Following edits to a minibinder against DinB

The target was the putative damage-inducible protein DinB from Bacillales, possibly a single domain of it. All structures and binding effects described here came from computational prediction, not from experiments.

Target sequence: MFQTLDDFFKLWEFEADATQKILNQLTDESLSQEVTPQNWTLGRIAWHTVTAINIIASRTGLSFNAPAEDYPVPSSSKFISDSYQQASNAFVEAVKTQWTDDSLKEEQDFFGRKCQMVLFFYS

Starting design: MNLLLALLFMAADALTVAYNIPKRKGNEEIAKEAEEVLKEFEEEVDIDSDEEVEKIKMKMLKVMEKVN

Modelled complex:
Amino acid sequence: MFQTLDDFFKLWEFEADATQKILNQLTDESLSQEVTPQNWTLGRIAWHTVTAINIIASRTGLSFNAPAEDYPVPSSSKFISDSYQQASNAFVEAVKTQWTDDSLKEEQDFFGRKCQMVLFFYS
Amino acid sequence: MNLLLALLFMAADALTVAYNIPKRKGNEEIAKEAEEVLKEFEEEVDIDSDEEVEKIKMKMLKVMEKVN
Repeated sequence: MFQTLDDFFKLWEFEADATQKILNQLTDESLSQEVTPQNWTLGRIAWHTVTAINIIASRTGLSFNAPAEDYPVPSSSKFISDSYQQASNAFVEAVKTQWTDDSLKEEQDFFGRKCQMVLFFYS
Repeated sequence: MNLLLALLFMAADALTVAYNIPKRKGNEEIAKEAEEVLKEFEEEVDIDSDEEVEKIKMKMLKVMEKVN
């Protein structure tokens, strides 16, 4: 559980840096590779890292621009990696302007029902 | 779901992407490591325990670092 916004930002930025470096290694040709038994492609999973940020934002009442969950999987690896950077930056700026340490504590206990969709796709 | 758990699920997505990038040197050994961490996440981790969630997320991030 995060106690302050600063602690949350440190962990968010650490994970986001690692994720960004991974997404930057995608190629257009790799996106169509099937990865899961449910026939999720590499591109679809990569795009889910971007749309997952929007899912979190919608649950916490944050207002910022990010791709909608139903946006089709892009065919451009650069568009995916650029979209992740933009969504992550927008999320951090939204949290800085719209949350406090007190509201952070409140937001950490949001509904888990839509988070089951993330679990289902991964499992 | 709390924010820490959200970060864990996003790390799992990123690790899955990292596992499948075709140009990584040593992919078979790192791929086995990634698969073992993902399996541990699915089978062993109590997602209601912040300590267990943080521990498995750090394992995921360490494997991702090896891909880079």

The starting design was a 68-residue binder with three helices. Its first helix made most of the contacts, running from target Phe2, Phe8 and Trp12 to target Ile22, Leu42 and Ile45. The second helix reached target Leu119 and Tyr122, while the third lay along target Phe14, Glu15 and Ala18. Every edit below was made to the binder, and each step was compared with the running best, initially this design.

Step 1. Val17Phe changed a first-helix residue nestled among target Ile22, Leu42, Ile45 and Ala46. With it came Leu61Val, beside target Phe14 and Glu15, and Val67Ile, beside target Ile22. The predicted effect was strongly negative, and the edits were dropped. No reliable pose emerged. A phenylalanine ring may have overfilled the valine's pocket, though no edit was tested alone.

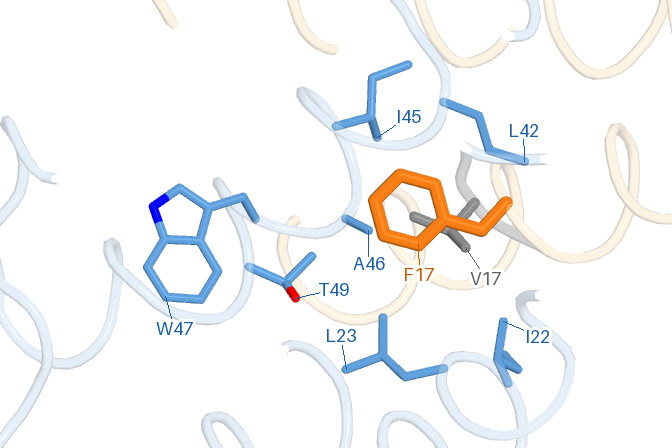
Val17Phe near target Ile22, Leu42, Ile45 and Ala46, with the old side chain gray, the new one orange and target residues blue. Throughout, dashed lines are the polar contacts of just the one model drawn; the text goes by what most predictions agree on, which may be fewer bonds.

Step 2. Asp50Glu lengthened a third-helix side chain that hydrogen-bonded to the backbone of target Met1. Predicted binding was essentially unchanged, so Asp50 stayed. Glutamate kept the bond and also leaned against that methionine, suggesting that either acid could reach the target's N-terminus.

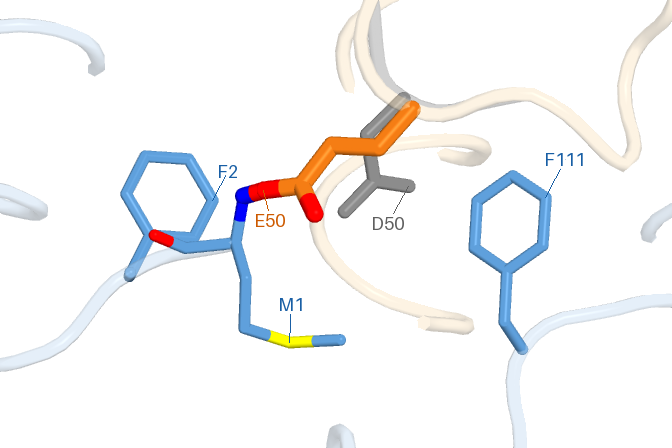
Asp50Glu beside target Met1, Phe2 and Phe111.

Step 3. Asp13Glu and Ala14Val enlarged neighbors in the first helix that had, respectively, hydrogen-bonded to target His48 and touched target Thr19. The pair was predicted to impair binding severely and was discarded. The binder had no dependable placement, perhaps because the added bulk kept its helix from seating.

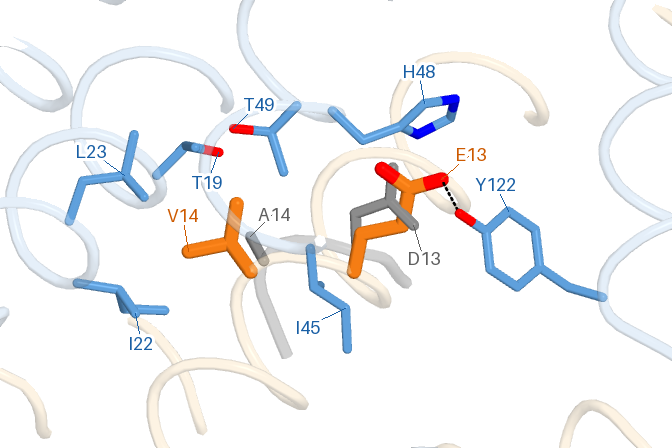
Asp13Glu and Ala14Val near target Thr19, Ile45 and His48.

Step 4. Met1Phe, Leu3Ile and Leu4Met altered the binder's N-terminus. Its Met1 had touched target Cys115, Leu3 had sat against target Phe2, Phe8 and Trp99, and Leu4 against target Phe2. The predicted effect was negative, leaving the running best in place. The new phenylalanine only grazed the target, and Ile3 exchanged target Trp99 for Gln108. Isoleucine's early branch may have fitted the aromatic cluster less well.

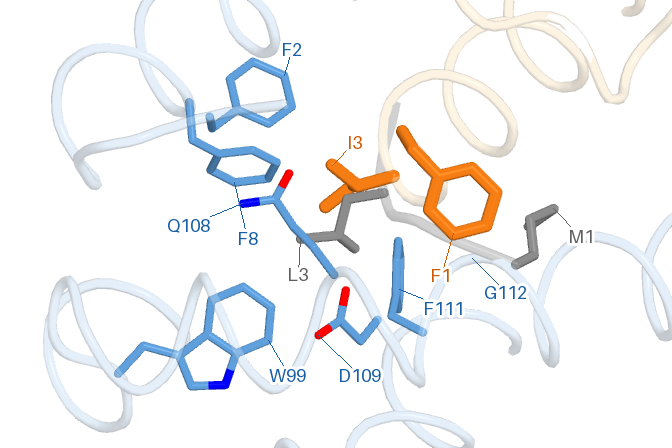
Leu3Ile and Met1Phe near target Phe2, Phe8, Trp99 and Gln108.

Step 5. In the third helix, Glu54Gln changed a residue with no lasting target contact, and Lys57Tyr replaced a lysine salt-bridged to target Glu15. Together they were predicted to improve binding, and this design became the running best. Tyr57 hydrogen-bonded to target Glu15 and rested on target Leu11, while Gln54 stayed clear. Tyrosine plausibly served both the polar and the nonpolar neighbor, although removing the charge at 54 may also have helped.

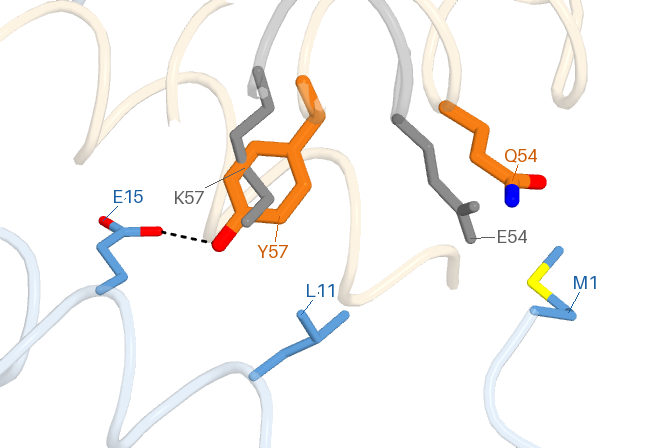
Lys57Tyr and Glu54Gln with target Met1, Leu11 and Glu15.

Step 6. Leu61Pro replaced a third-helix leucine lying against target Phe14 and Glu15. A large negative effect was predicted, and leucine was retained. Proline reached only target Phe14, and binder Arg24 lost its hydrogen bond to target Gln25. Proline covers less surface and lacks a backbone NH, so it probably weakened both the packing and the helix.

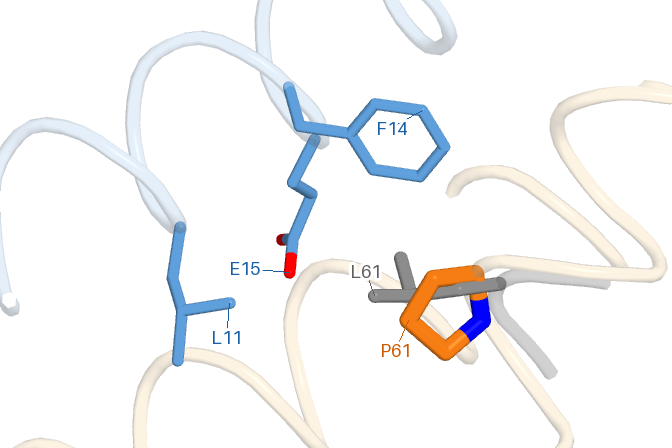
Leu61Pro beside target Leu11, Phe14 and Glu15.

Step 7. Ala12Pro, at a first-helix position now without steady target contact, was combined with Asp50Glu, where aspartate now just brushed target Met1. This combination was predicted to impair binding and was set aside. Glu50 bonded to the backbone of target Met1, but binder Met10 lost target Ala52. Since Asp50Glu had been neutral earlier, a helix-distorting proline was the likelier cause.

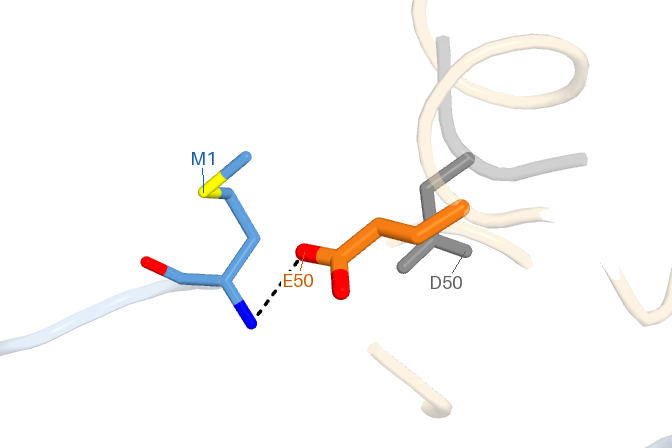
Asp50Glu beside target Met1.

Step 8. Leu7Asn put a polar residue where a first-helix leucine had touched target Phe2, Trp12 and Glu15. The predicted effect was positive, and Asn7 joined the running best. It kept target Phe2 and Trp12 but let go of Glu15, against which binder Ala11 now settled. A compact, uncharged amide may have suited the space beside that acid better than leucine.

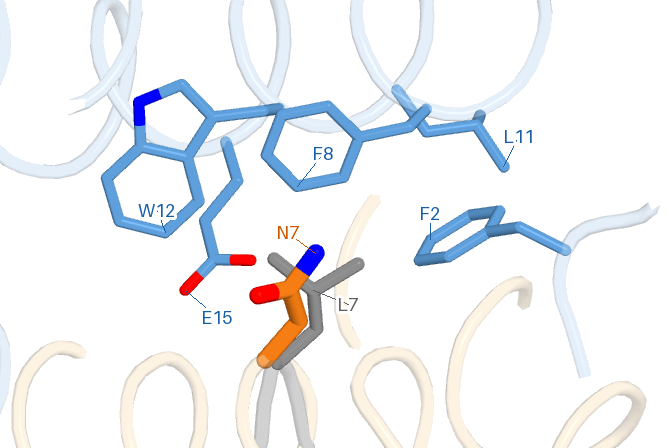
Leu7Asn among target Phe2, Trp12 and Glu15.

Step 9. Asn20Tyr, Pro22Leu and Glu65Gly came together. In the first helix, Asn20 had touched target Val35 and made a backbone hydrogen bond to target Gln33, and Pro22 had met target Ser30. In the third, Glu65 had lain against target Phe14. The set was predicted to improve binding and was carried forward. Tyr20 spanned target Val35 and Leu42, and binder Arg24 gained target Ser30 and Gln33, while Leu22 and Gly65 made little or no contact. Broader hydrophobic coverage or a more regular helix without proline could explain the gain.

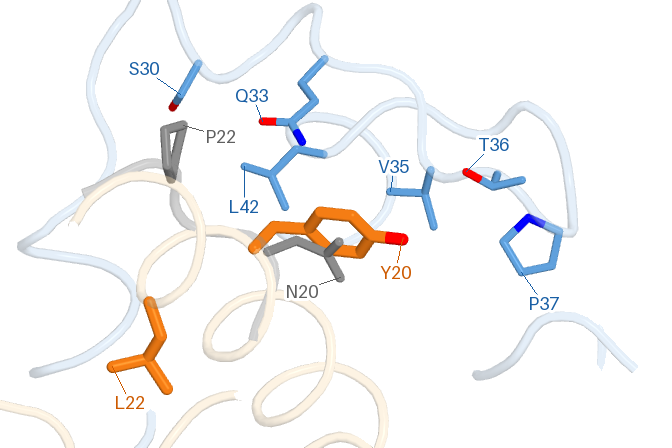
Asn20Tyr and Pro22Leu near target Ser30, Gln33, Val35 and Leu42.

Step 10. Phe9Arg replaced a first-helix ring resting on target Phe111. The predicted effect was neutral, and Phe9 remained. Arginine hydrogen-bonded to the backbone of target Gly112 and touched target Cys115, so this loop apparently offered alternatives to aromatic packing.

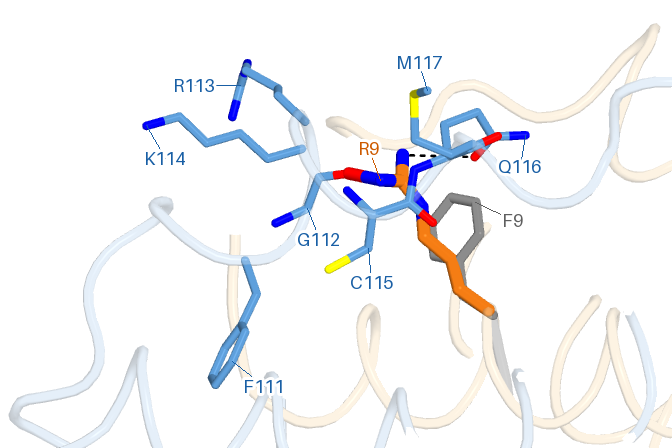
Phe9Arg near target Phe111, Gly112 and Cys115.

Step 11. Met64Arg introduced a charge where the third helix met target Ala18 and Ile22. It was predicted to impair binding greatly and was rejected. Arginine kept those neighbors and formed a salt bridge with target Glu15, but the pose shifted and binder Ala11 lost its backbone hydrogen bond to that glutamate. The salt bridge probably could not repay the cost of placing a charge on a nonpolar patch.

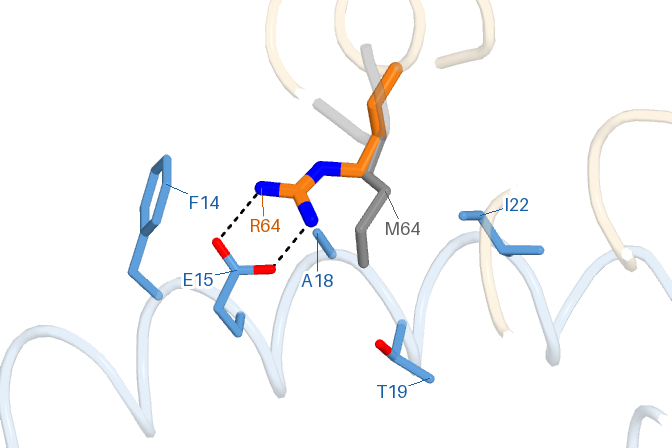
Met64Arg beside target Glu15, Ala18 and Ile22.

Step 12. Asn2Val, Leu3Met and Leu4Phe changed N-terminal residues that had touched target Met1 (Asn2), target Phe2, Phe8 and Trp99 (Leu3), and target Met1 and Phe2 (Leu4). The prediction showed a negative effect, so none was kept. Val2 and Phe4 left target Met1, and Met3 traded target Trp99 for Phe111. Losing that tryptophan echoed step 4, hinting that leucine fitted position 3 best, although other edits accompanied both substitutions.

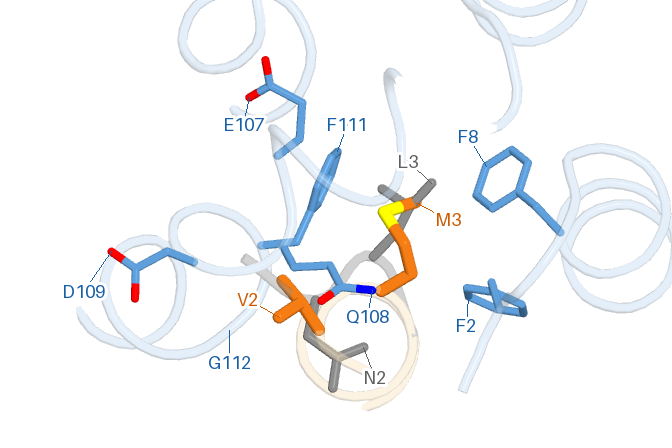
Leu3Met and Asn2Val near target Phe2, Phe8, Phe111 and Gly112.

Step 13. Asn7Asp and Ala11Trp changed first-helix residues that had touched target Trp12 and made a backbone hydrogen bond to target Glu15, respectively. Leu38Met changed a second-helix contact with target Phe121. The predicted effect was sharply negative, and the running best stood. Asp7 sat close to the like-charged target Glu15, Trp11 pressed against target Glu15 and Ala18, and Met38 lost contact as the pose moved. Repulsion and crowding were both plausible causes.

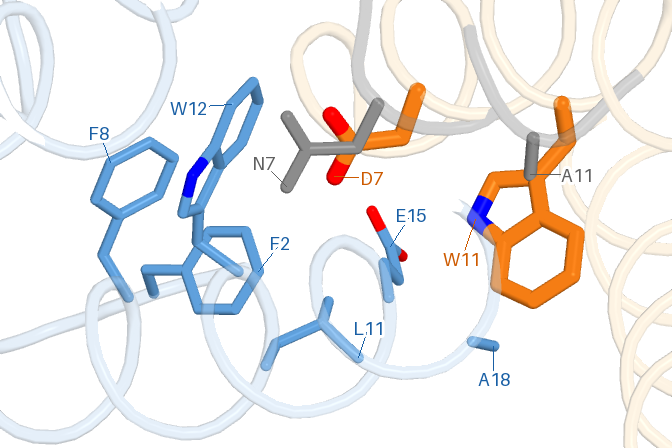
Asn7Asp and Ala11Trp near target Trp12, Glu15 and Ala18.

Step 14. Ala6Ile, Phe9Gln and Ile21Leu all lay in the first helix. Ala6 had touched target Ile56 and Phe110, Phe9 target Phe111, and Ile21 target Ile22, Gln25 and Leu26. Predicted binding stayed about level, and the edits were not adopted. Ile6 lost target Phe110 and Leu21 lost target Ile22, while Gln9 reached target His48, Met117 and Val118. Gains and losses may have cancelled.

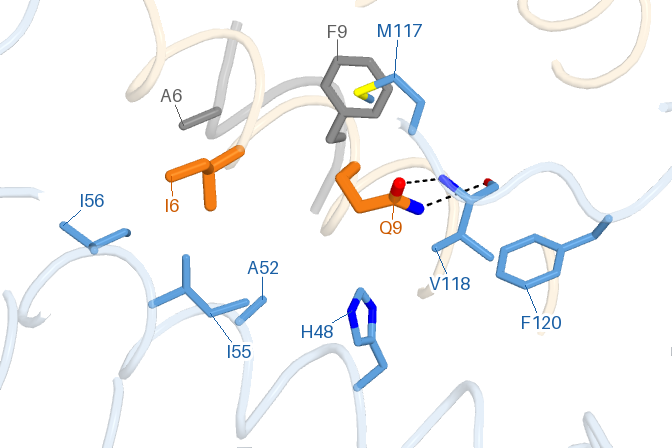
Phe9Gln and Ala6Ile near target His48, Ile56, Met117 and Val118.

Step 15. Met1Tyr changed the binder's first residue, which lay against target Phe110. No appreciable effect was predicted, so methionine stayed. Tyrosine met the same ring, suggesting that this terminal position could use either large side chain.

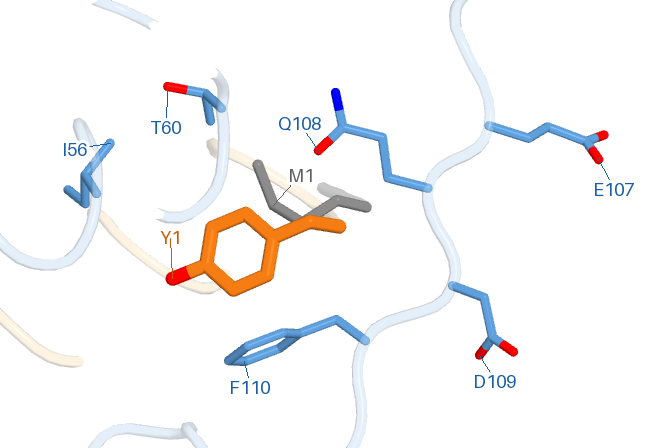
Met1Tyr near target Asp109 and Phe110.

Step 16. Asn7His, Phe9Met and Met10Leu altered first-helix residues touching target Trp12 (Asn7), target Phe111 (Phe9), and target Trp12, Ala52 and Ile56 (Met10). They were predicted to impair binding and were abandoned. Leu10 kept its neighbors, and Met9 moved to target Val118. His7 hydrogen-bonded to target Glu15, while binder Ala11 lost its own bond there. The larger histidine may have crowded that acid, but its share of the effect was unresolved.

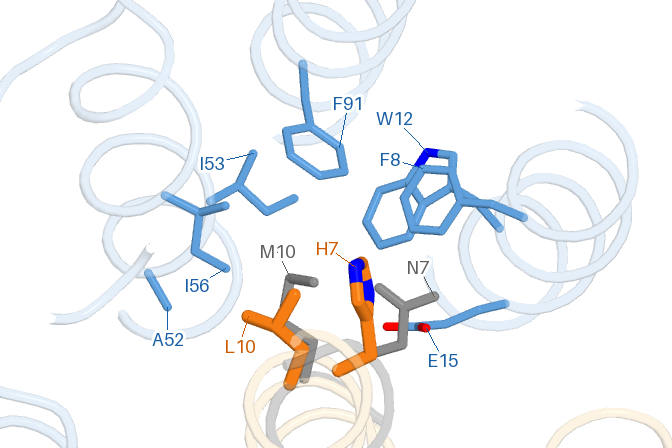
Met10Leu and Asn7His near target Trp12, Glu15, Ala52 and Ile56.

Step 17. Phe9Tyr added a hydroxyl to the ring touching target Phe111, and Ala14Lys lengthened the residue facing target Thr19. Here the predicted effect was negative, and neither edit survived. Tyr9 made no stable contact. Lys14 salt-bridged to target Glu15 and reached target Thr49 and Tyr84, while binder Leu3 and Ala6 lost contacts. Given the tolerance at position 9 and the result of step 3, bulk at 14 seemed the likelier problem.

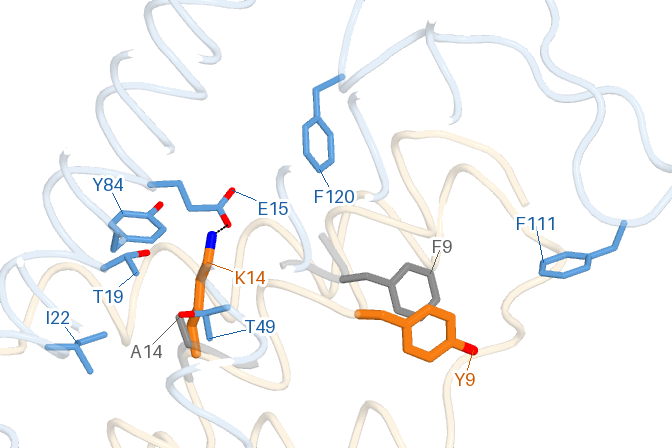
Ala14Lys and Phe9Tyr near target Glu15, Thr19, Thr49, Tyr84 and Phe111.

Step 18. Phe9Gln, again at the contact with target Phe111, was paired with Asp13Leu, which removed the acid hydrogen-bonded to target His48. The predicted effect was negligible, and the running best was unchanged. Gln9 still touched target Phe111, and Leu13 lay against target His48, Thr49 and Phe121. Nonpolar packing apparently substituted for the hydrogen bond.

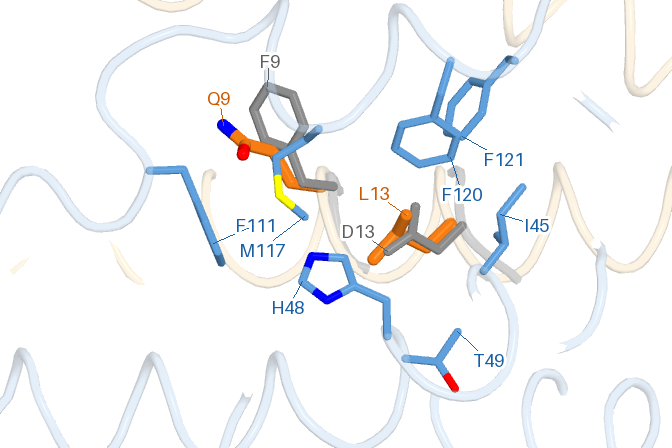
Asp13Leu and Phe9Gln near target His48, Thr49, Phe111 and Phe121.

Step 19. Met1Leu and Asn2Tyr changed the binder's opening residues, which had touched target Phe110 and target Met1, respectively. The pair was predicted to impair binding substantially and was not kept. Leu1 left target Phe110, Tyr2 lay against target Glu107, Gln108, Gly112 and Arg113, and binder Asp50 lost its bond to target Met1. The terminus may have been drawn out of position, though these contacts did not fully explain so large a drop.

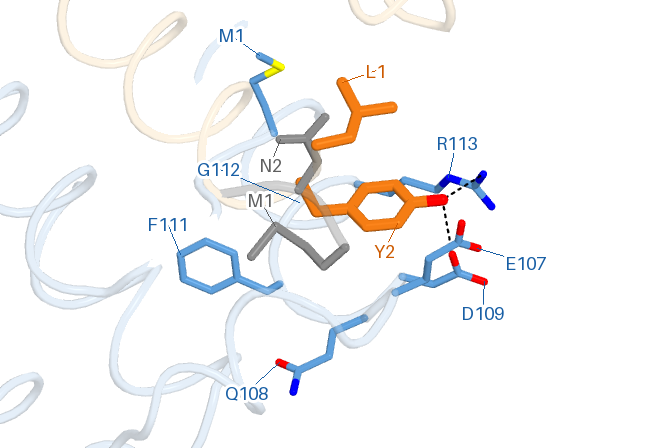
Met1Leu and Asn2Tyr near target Met1, Glu107, Gln108, Gly112 and Arg113, with the old binder laid onto the new pose.

The overall best design came from step 9 and carried Leu7Asn, Asn20Tyr, Pro22Leu, Glu54Gln, Lys57Tyr and Glu65Gly. It was predicted to bind far better than the start, with a confidently modelled interface.

Final design: MNLLLANLFMAADALTVAYYILKRKGNEEIAKEAEEVLKEFEEEVDIDSDEEVQKIYMKMLKVMGKVN

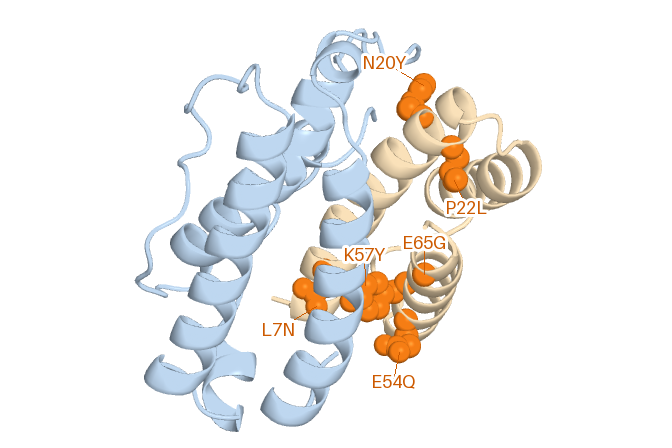
The final complex, with the target pale blue, the binder pale orange and the side chains that differ from the start as orange spheres.

For this target, the predictions favored a closely seated first helix. That meant leucine at binder position 3 against target Phe2, Phe8 and Trp99, a small neutral amide at 7 beside target Trp12, alanines at 11 and 14, and valine in the hydrophobic pocket at 17. The best design added tyrosines at 20, covering target Val35 and Leu42, and at 57, bridging target Leu11 and Glu15. Nonpolar Leu61 and Met64 supported the third helix. Preferences inferred from grouped edits remained tentative, and positions 9, 13 and 50 each tolerated alternatives.

The predictions disfavored added bulk at 11, 14 and 17, new prolines within helices, an acid at 7 near target Glu15, and reworking several N-terminal residues at once. They also argued against introducing long, positively charged side chains at 14 or 64, even though these formed salt bridges with target Glu15.